The starting design was a 63-residue minibinder that rested two helices and parts of four strands against a DUF4178 domain-containing protein from Sphingomonadaceae. All structures and binding outcomes described here were computed, not measured.

Target sequence: MIGQPVWGAEQGYGSFLSLQFGSPKLIVKEWQSASRGQQRRAYVQGDWTVWIYCCEWRFLMQGSQIAWSEDSRDDIARATGILNGQKLIAIQTSRTDGRSTLRFDLGGLLETWPVGDDSTEEQWFIYSSDEVFGFRADGHFSRQLPDTPREKERWAPLG

Starting binder sequence: MSKKIIRLIMKKLREYVSESQSFNFNITSYDEKNKIVYVRVGKNYLKFRILSENSVKLEKWER

This is the structural model for those sequences.
Amino acid sequence: MIGQPVWGAEQGYGSFLSLQFGSPKLIVKEWQSASRGQQRRAYVQGDWTVWIYCCEWRFLMQGSQIAWSEDSRDDIARATGILNGQKLIAIQTSRTDGRSTLRFDLGGLLETWPVGDDSTEEQWFIYSSDEVFGFRADGHFSRQLPDTPREKERWAPLG
Amino acid sequence: MSKKIIRLIMKKLREYVSESQSFNFNITSYDEKNKIVYVRVGKNYLKFRILSENSVKLEKWER
């Protein structure tokens, strides 16, 4: 996903932020629910999705902050609008303080850091068809197949 | 509903669901009067109760 333009950058619930990369695909999931009957959900997903979720973040352009995770939806929408279309050139993570940086080719910079003192708090994930990569506040990472059960998940130091 | 409560719900949810399942997280409704948040994660339906500004509880899980 390095060198790919981000598309569909948007704020989810609360401070969640999702970034899509690669070719868009329609995903349709169907199932029978014992309590709710037939269910169907459809959504568009790229080859890679970055999901920034239980961390703080800020977005800068040319070194000036445009928005951060605690801003209003309108302010954050302005930031995601500016981010959409920029190509990702680098992802950097810190083993010591749980910070991360995503650098973009048109001057965009997305920084993340932990909310509180819980060193095991998960910061973000990268989803693809082949794997799920996770990063947490203590600099540990997870790399799992997409259907890995919760009890089989493993976290390891980055280096 | 506050950004803090949403983070608390996700942290509690992660005690029970995988990282790949958490991506399919959706808040389907919020009963503000009763402090109940209804959540779907993939094919699972969950009911969370907001106990305080710093605490949530999983009350019900359906498959």

Residues belong to the binder unless marked as the target's. Ile6, Met10, Phe23 and Phe25 covered an aromatic patch formed by target Tyr13, Phe16, Trp51, Tyr53 and Tyr127. Along the first helix, Arg7, Lys11 and Arg14 formed salt bridges with target glutamates, while the later strands lay against target Trp31 and Arg36.

The first variant combined p.Phe23Met and p.Tyr45Met. Phe23, in the second helix, had touched target Thr49, Trp51 and Tyr127; Tyr45, in the third strand, had met target Arg36 and Gln39. Predicted binding seemed about level with the parent (the best design so far), which was retained. Met23 kept the same partners, suggesting that a flexible hydrophobic chain could stand in for the ring, while Met45 made no lasting contact.

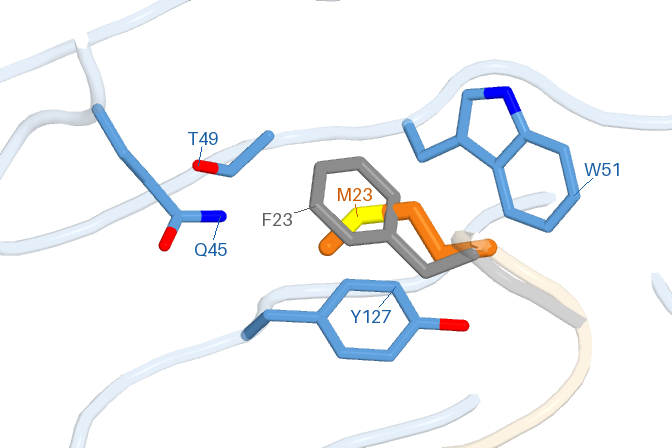
Replacement p.Phe23Met (old side chain gray, new orange) is shown with target Thr49, Trp51 and Tyr127 (blue). Dashes in these pictures mark polar contacts in a single prediction; some don't hold up in repeat predictions, and the text doesn't count them.

Next came p.Arg7Ile, p.Glu15Asp and p.Gly42Ala. Arg7 had bonded to target Ser15 and Glu70, whereas Glu15 and the loop residue Gly42 only grazed the target. The modelled hold was looser. Ile7 touched only target Cys54, so the lost hydrogen bond and salt bridge were a likely cause.

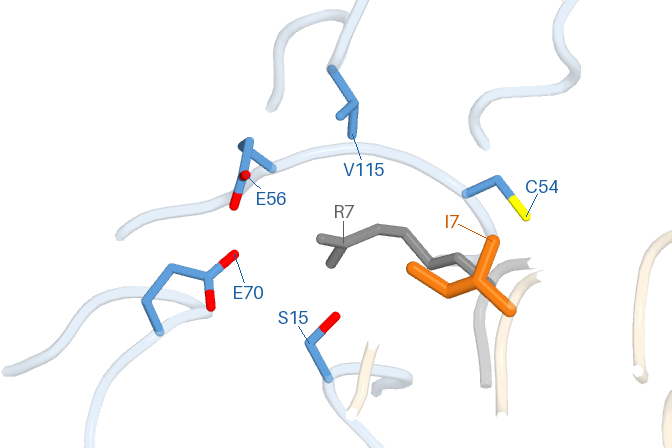
Replacement p.Arg7Ile is shown with target Ser15, Cys54 and Glu70.

Another variant carried p.Lys3Gln, p.Asn26Leu and p.Tyr45Asp. Lys3, early in the first helix, had hydrogen-bonded to the backbone of target Ser69 and Asp71; Asn26 had brushed target Tyr13, and Tyr45 had leaned on target Arg36. Binding was expected to decrease relative to the parent. No reliable pose emerged, leaving the cause unresolved.

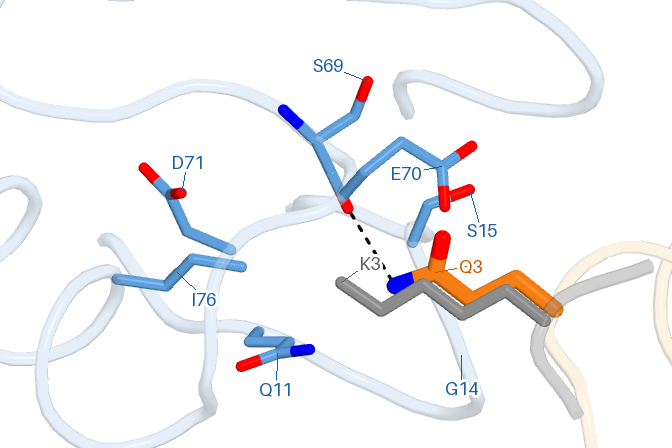
Replacement p.Lys3Gln is shown with target Ser69, Glu70 and Asp71.

Replacements p.Lys11Leu, p.Phe23Tyr and p.Phe25Met were made together. Lys11 had paired with target Glu121, and both phenylalanines had lain on the aromatic patch. The predicted outcome was a large decline. The complex could not be modelled confidently, although losing a charge pair while disturbing two ring contacts may have been costly.

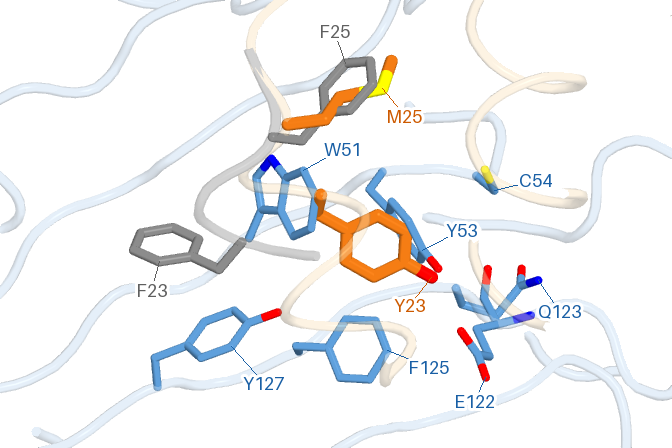
Replacements p.Phe23Tyr and p.Phe25Met are overlaid on the parent's pose, with target Trp51, Tyr53 and Tyr127.

The next variant comprised p.Glu19Asp, p.Phe25Ile and p.Tyr45Phe. Glu19, in the second helix, had reached target Phe125, Val132 and Ser142; Phe25, in the first strand, had touched target Tyr13 and Phe16; Tyr45 had hydrogen-bonded to target Gln39. The set was expected to weaken binding. Asp19 fell short of target Val132 and Ser142 and sat near two target glutamates, Ile25 merely skimmed target Tyr53, and Phe45 lost the hydrogen bond. Any of these might have contributed.

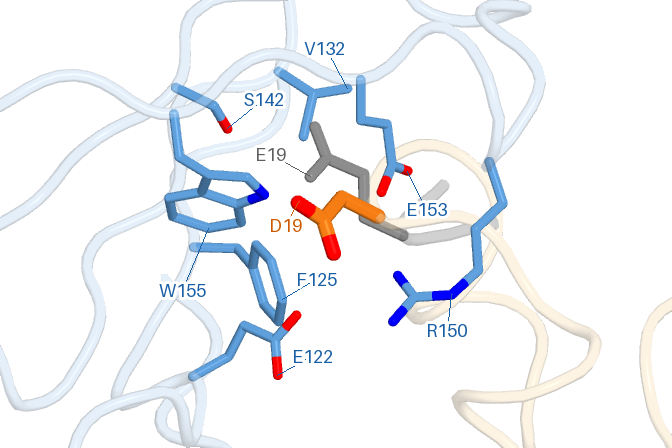
Replacement p.Glu19Asp is shown with target Glu122, Phe125, Ser142 and Glu153.

The first helix then received p.Lys3Asp, p.Arg7Val and p.Tyr16Phe. Lys3 and Arg7 had both engaged target Glu70, while Tyr16 hardly reached target Arg150. The model suggested far lower affinity than before. The pose was uncertain, but removing two positive charges and adding a negative one plausibly suited this acidic target loop poorly.

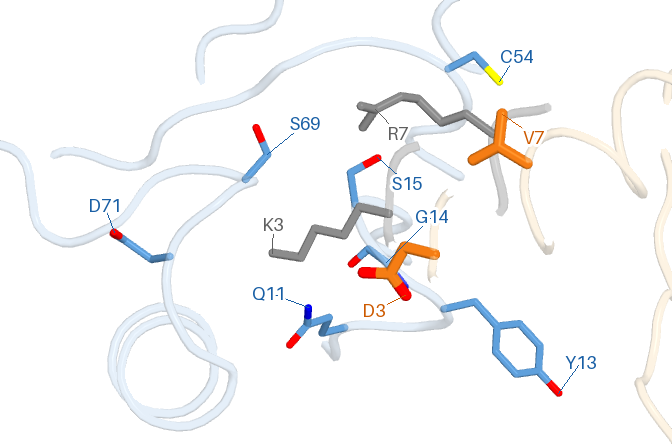
Replacements p.Lys3Asp and p.Arg7Val are shown with target Ser15, Cys54, Ser69 and Asp71.

Replacements p.Arg40Pro and p.Glu62Asp altered the second and fourth strands. Arg40 had rested on target Trp31, and Glu62 had bonded to target Ser35 and Arg36. Computed binding strength was far below the parent's. There was no dependable pose, though proline, lacking a backbone NH, may have disrupted its strand.

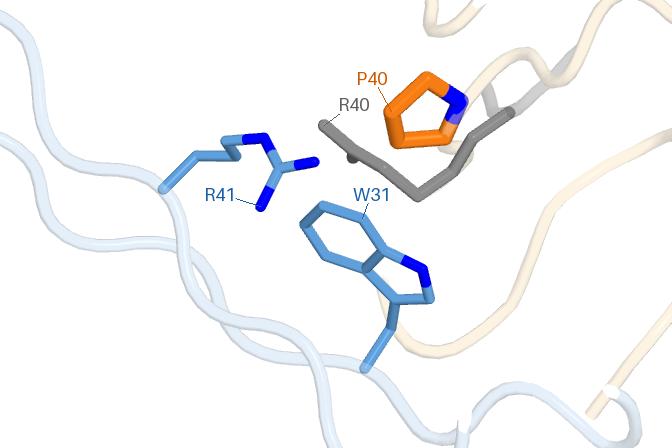
Replacement p.Arg40Pro is shown with target Trp31 and Arg41.

The following variant introduced p.Lys4Arg, p.Asn26Glu and p.Leu46Phe. Asn26, in the first strand, had only brushed target Tyr13; Lys4 and Leu46 had no persistent target contact. The predicted hold was far tighter, and this variant became the parent. Glu26 formed a salt bridge with target Arg41, while Arg4 and Phe46 stayed disengaged. Elsewhere, Met10 and Tyr45 gained hydrogen bonds to target Tyr53 and Trp31, respectively. The new charge pair was the likeliest contributor, but it was not tested alone.

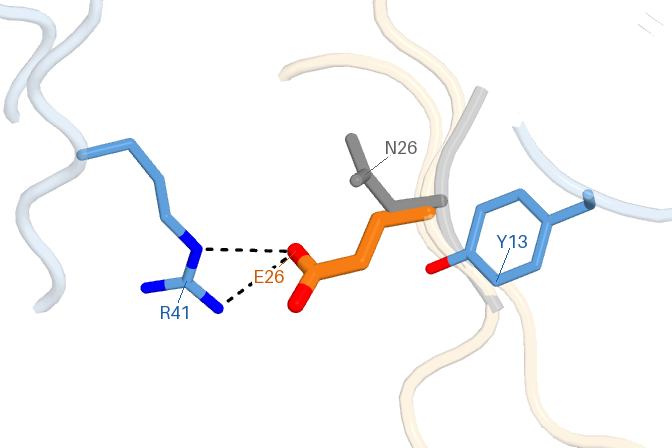
Replacement p.Asn26Glu is shown with target Tyr13 and Arg41.

This parent received p.Met10Phe, p.Arg49Lys and p.Lys60Glu. Met10, midway along the first helix, had contacted target Phe16, Trp51 and Tyr53; the two strand residues had no stable target partners. Binding was expected to decrease. Phe10 touched target Phe16, Tyr53 and Cys54, but lost target Trp51 and the backbone hydrogen bond. Either that shift or indirect effects of the strand replacements could have been responsible.

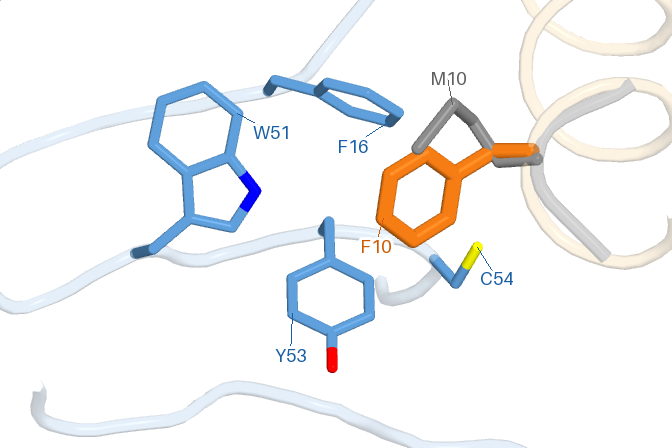
Replacement p.Met10Phe is shown with target Phe16, Trp51, Tyr53 and Cys54.

Further along that helix, p.Arg14Met was paired with p.Glu15Gln. Arg14 had bridged target Glu122 and Glu153, and Glu15 had made a backbone hydrogen bond with target Arg150. The computed outcome was a steep decline. Met14 lay against target Tyr53 and Arg150, which apparently could not make up for two salt bridges, and Gln15 kept only marginal contact.

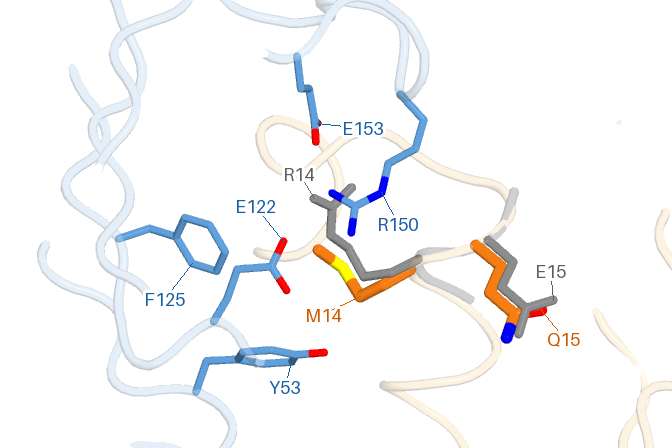
Replacements p.Arg14Met and p.Glu15Gln are shown with target Glu122, Arg150 and Glu153.

The same two residues, with the same original contacts, were then changed by p.Arg14Lys and p.Glu15Trp. This pair was expected to weaken binding greatly, and it gave no trustworthy pose. Keeping the positive charge was not enough here: lysine may have spanned two carboxylates less well than arginine, or the bulky tryptophan may have interfered.

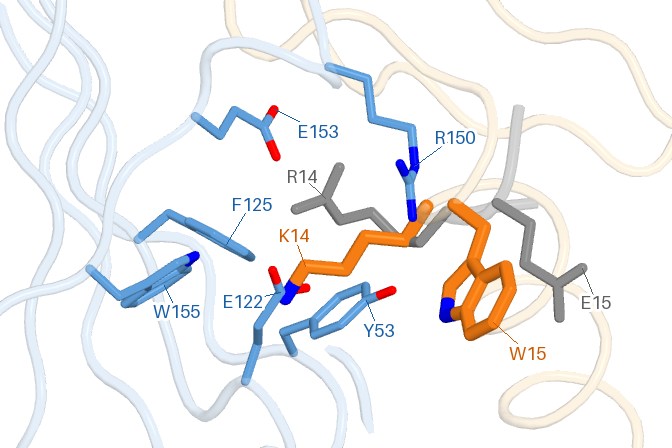
Replacements p.Arg14Lys and p.Glu15Trp are overlaid on the parent's pose, with target Glu122, Arg150 and Glu153.

Next were p.Met10Asp and p.Ile27Leu. Met10 had sat in the aromatic patch, and Ile27, in the first strand, had held target Tyr13 through packing and a backbone hydrogen bond. The model put affinity far lower than before. Leu27 preserved both interactions, whereas Asp10 engaged only target Tyr53. A short, charged side chain among aromatic rings was the probable penalty.

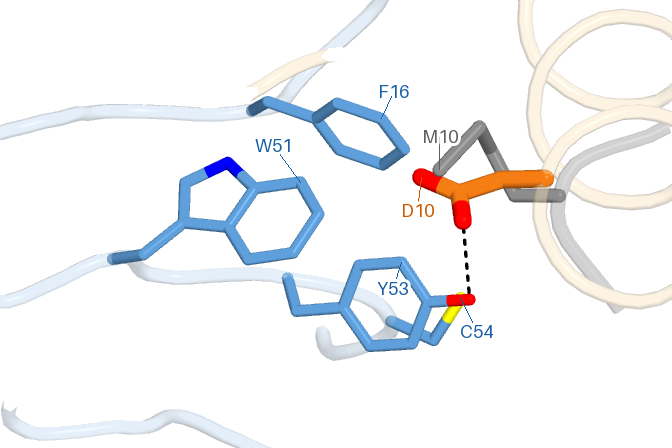
Replacement p.Met10Asp is shown with target Phe16, Trp51 and Tyr53.

Another variant joined p.Glu19Lys, p.Phe23Leu and p.Phe25Lys. Glu19 had hydrogen-bonded to target Ser142 and Gln144 while lying near target Glu122 and Glu153; the phenylalanines had covered the aromatic patch. Predicted binding strength was higher than the parent's, and all three replacements were carried forward. Lys19 kept those hydrogen bonds, Leu23 touched target Trp51 and Tyr127, and Lys25 lay along target Tyr13, Phe16 and Trp51. Relief of charge repulsion at position 19 was a plausible explanation, though not an isolated one.

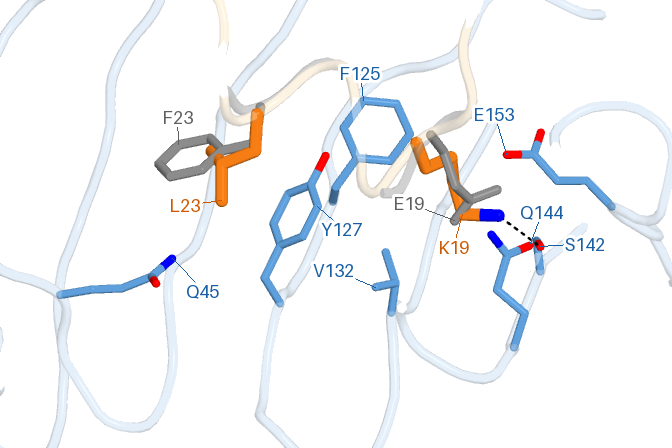
Replacements p.Glu19Lys and p.Phe23Leu are shown with target Tyr127, Ser142, Gln144 and Glu153.

Replacements p.Lys19Gln, p.Glu26Gln and p.Arg40His followed. Lys19 had bonded to target Ser142 and Gln144, Glu26 had paired with target Arg41, and Arg40 had touched target Trp31. The modelled hold was far looser. Gln19 lost target Gln144, Gln26 lost the salt bridge, and His40 added a hydrogen bond to target Trp31. This was consistent with useful charges at positions 19 and 26, although the three effects could not be separated.

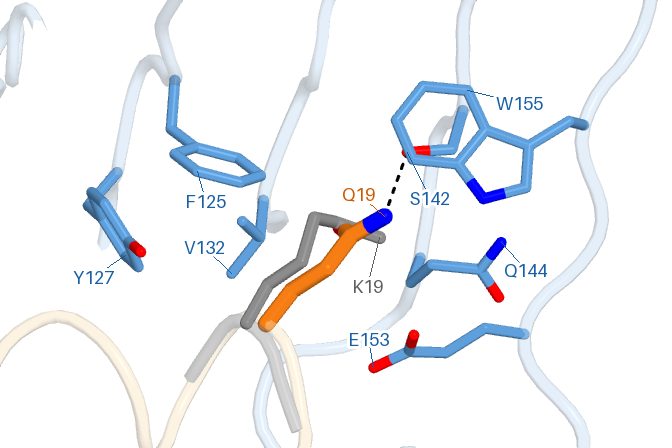
Replacement p.Lys19Gln is shown with target Phe125, Ser142, Gln144 and Glu153.

Replacement p.Met10Phe was then combined with p.Ser22Leu in the second helix. In this parent, Met10 had contacted target Phe16 and Tyr53, and Ser22 had touched target Trp51. Binding was expected to increase, and the variant became the parent. Phe10 met target Phe16, Trp51 and Tyr53 with its backbone hydrogen bond intact, while Leu22 covered target Trp51 and Tyr53. Fuller hydrophobic packing probably helped. Given the earlier decline with Phe10, the gain may have depended on Leu22 or other differences between those variants.

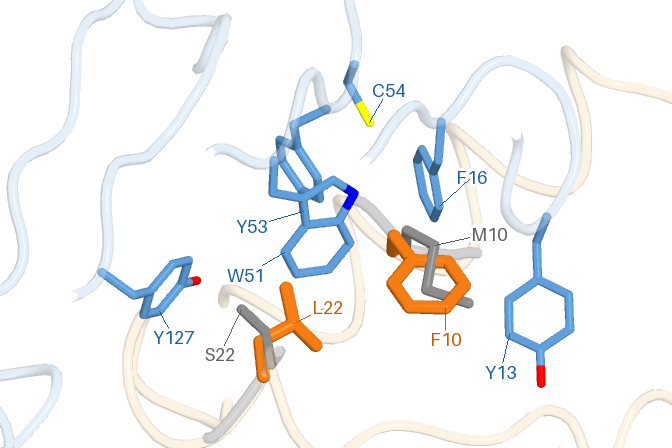
Replacements p.Met10Phe and p.Ser22Leu are shown with target Phe16, Trp51 and Tyr53.

The next pair was p.Phe10His and p.Glu62His. Phe10 had occupied the aromatic patch, and Glu62 had bonded to target Ser35 and Arg36. The predicted outcome was a decline. His10 kept the ring's partners and added target Tyr13, but His62 had no sustained contact. The greater polarity of His10, the loss of Glu62's bonds, or both may have mattered.

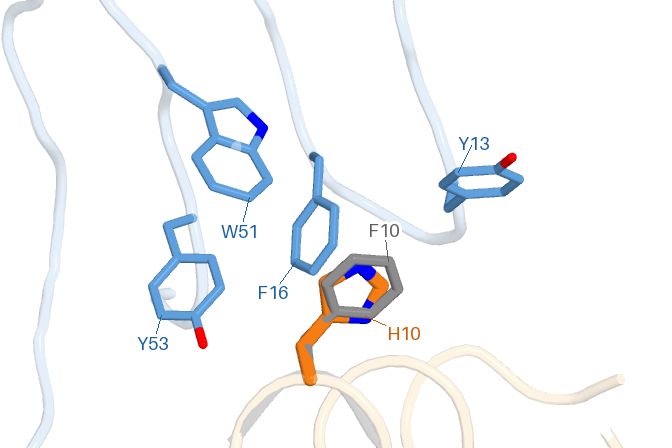
Replacement p.Phe10His is shown with target Tyr13, Phe16, Trp51 and Tyr53.

A further variant carried p.Lys11Asn, p.Tyr16Arg and p.Arg40Tyr. Lys11 had paired with target Glu121, Tyr16 had grazed target Arg150, and Arg40 had rested on target Trp31. These were expected to weaken binding substantially. Asn11 made a hydrogen bond in place of the salt bridge, Arg16 remained peripheral, and Tyr40 engaged target Ser33 instead. Lys43 and Tyr45 also released target Trp31, so losses around that ring may have compounded the missing charge pair.

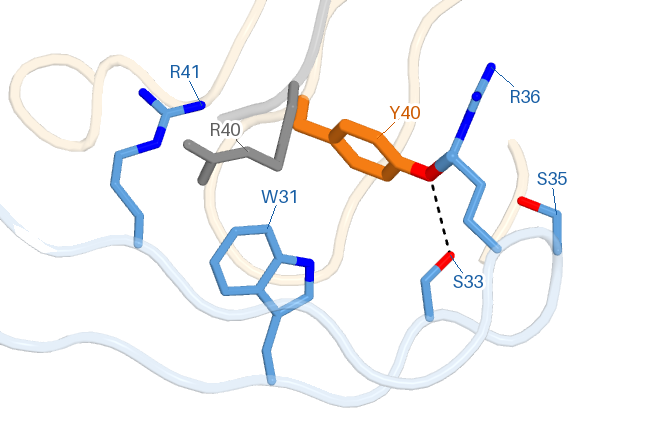
Replacement p.Arg40Tyr is shown with target Trp31, Ser33 and Arg41.

The best design overall carried p.Lys4Arg, p.Met10Phe, p.Glu19Lys, p.Ser22Leu, p.Phe23Leu, p.Phe25Lys, p.Asn26Glu and p.Leu46Phe. It was predicted to bind far better than the starting design, with a confidently modelled interface.

Final binder sequence: MSKRIIRLIFKKLREYVSKSQLLNKEITSYDEKNKIVYVRVGKNYFKFRILSENSVKLEKWER

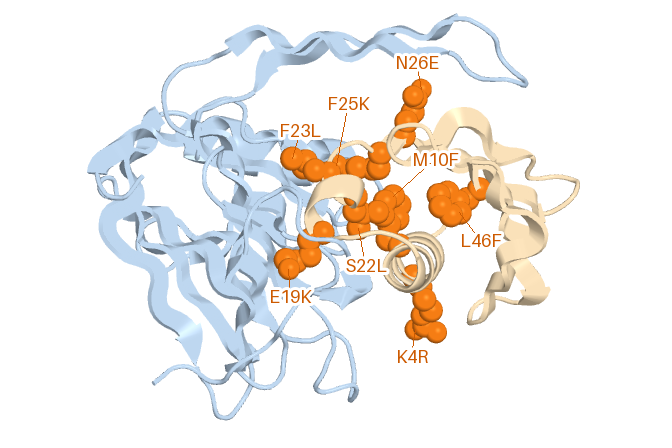
The final complex is shown with the target pale blue, the binder pale orange and side chains differing from the start as orange spheres.

Although every replacement was made alongside others, the predictions favored a recognizable pattern. Long, positive side chains faced the target's acidic residues: Lys3 and Arg7 at target Glu70, Lys11 at target Glu121, Arg14 at target Glu122 and Glu153, and Lys19, which also paired with target Glu153 in the final design. Conversely, Glu26 and Glu62 complemented target Arg41 and Arg36. The aromatic patch was best served by hydrophobic residues at positions 6, 10, 22, 23 and 27, with lysine tolerated at 25, while Arg40, Lys43 and Tyr45 held target Trp31. The predictions generally disfavored variants that removed the salt bridges, placed aspartate or histidine at position 10, put aspartate near the target's acidic residues, or introduced proline into the second strand.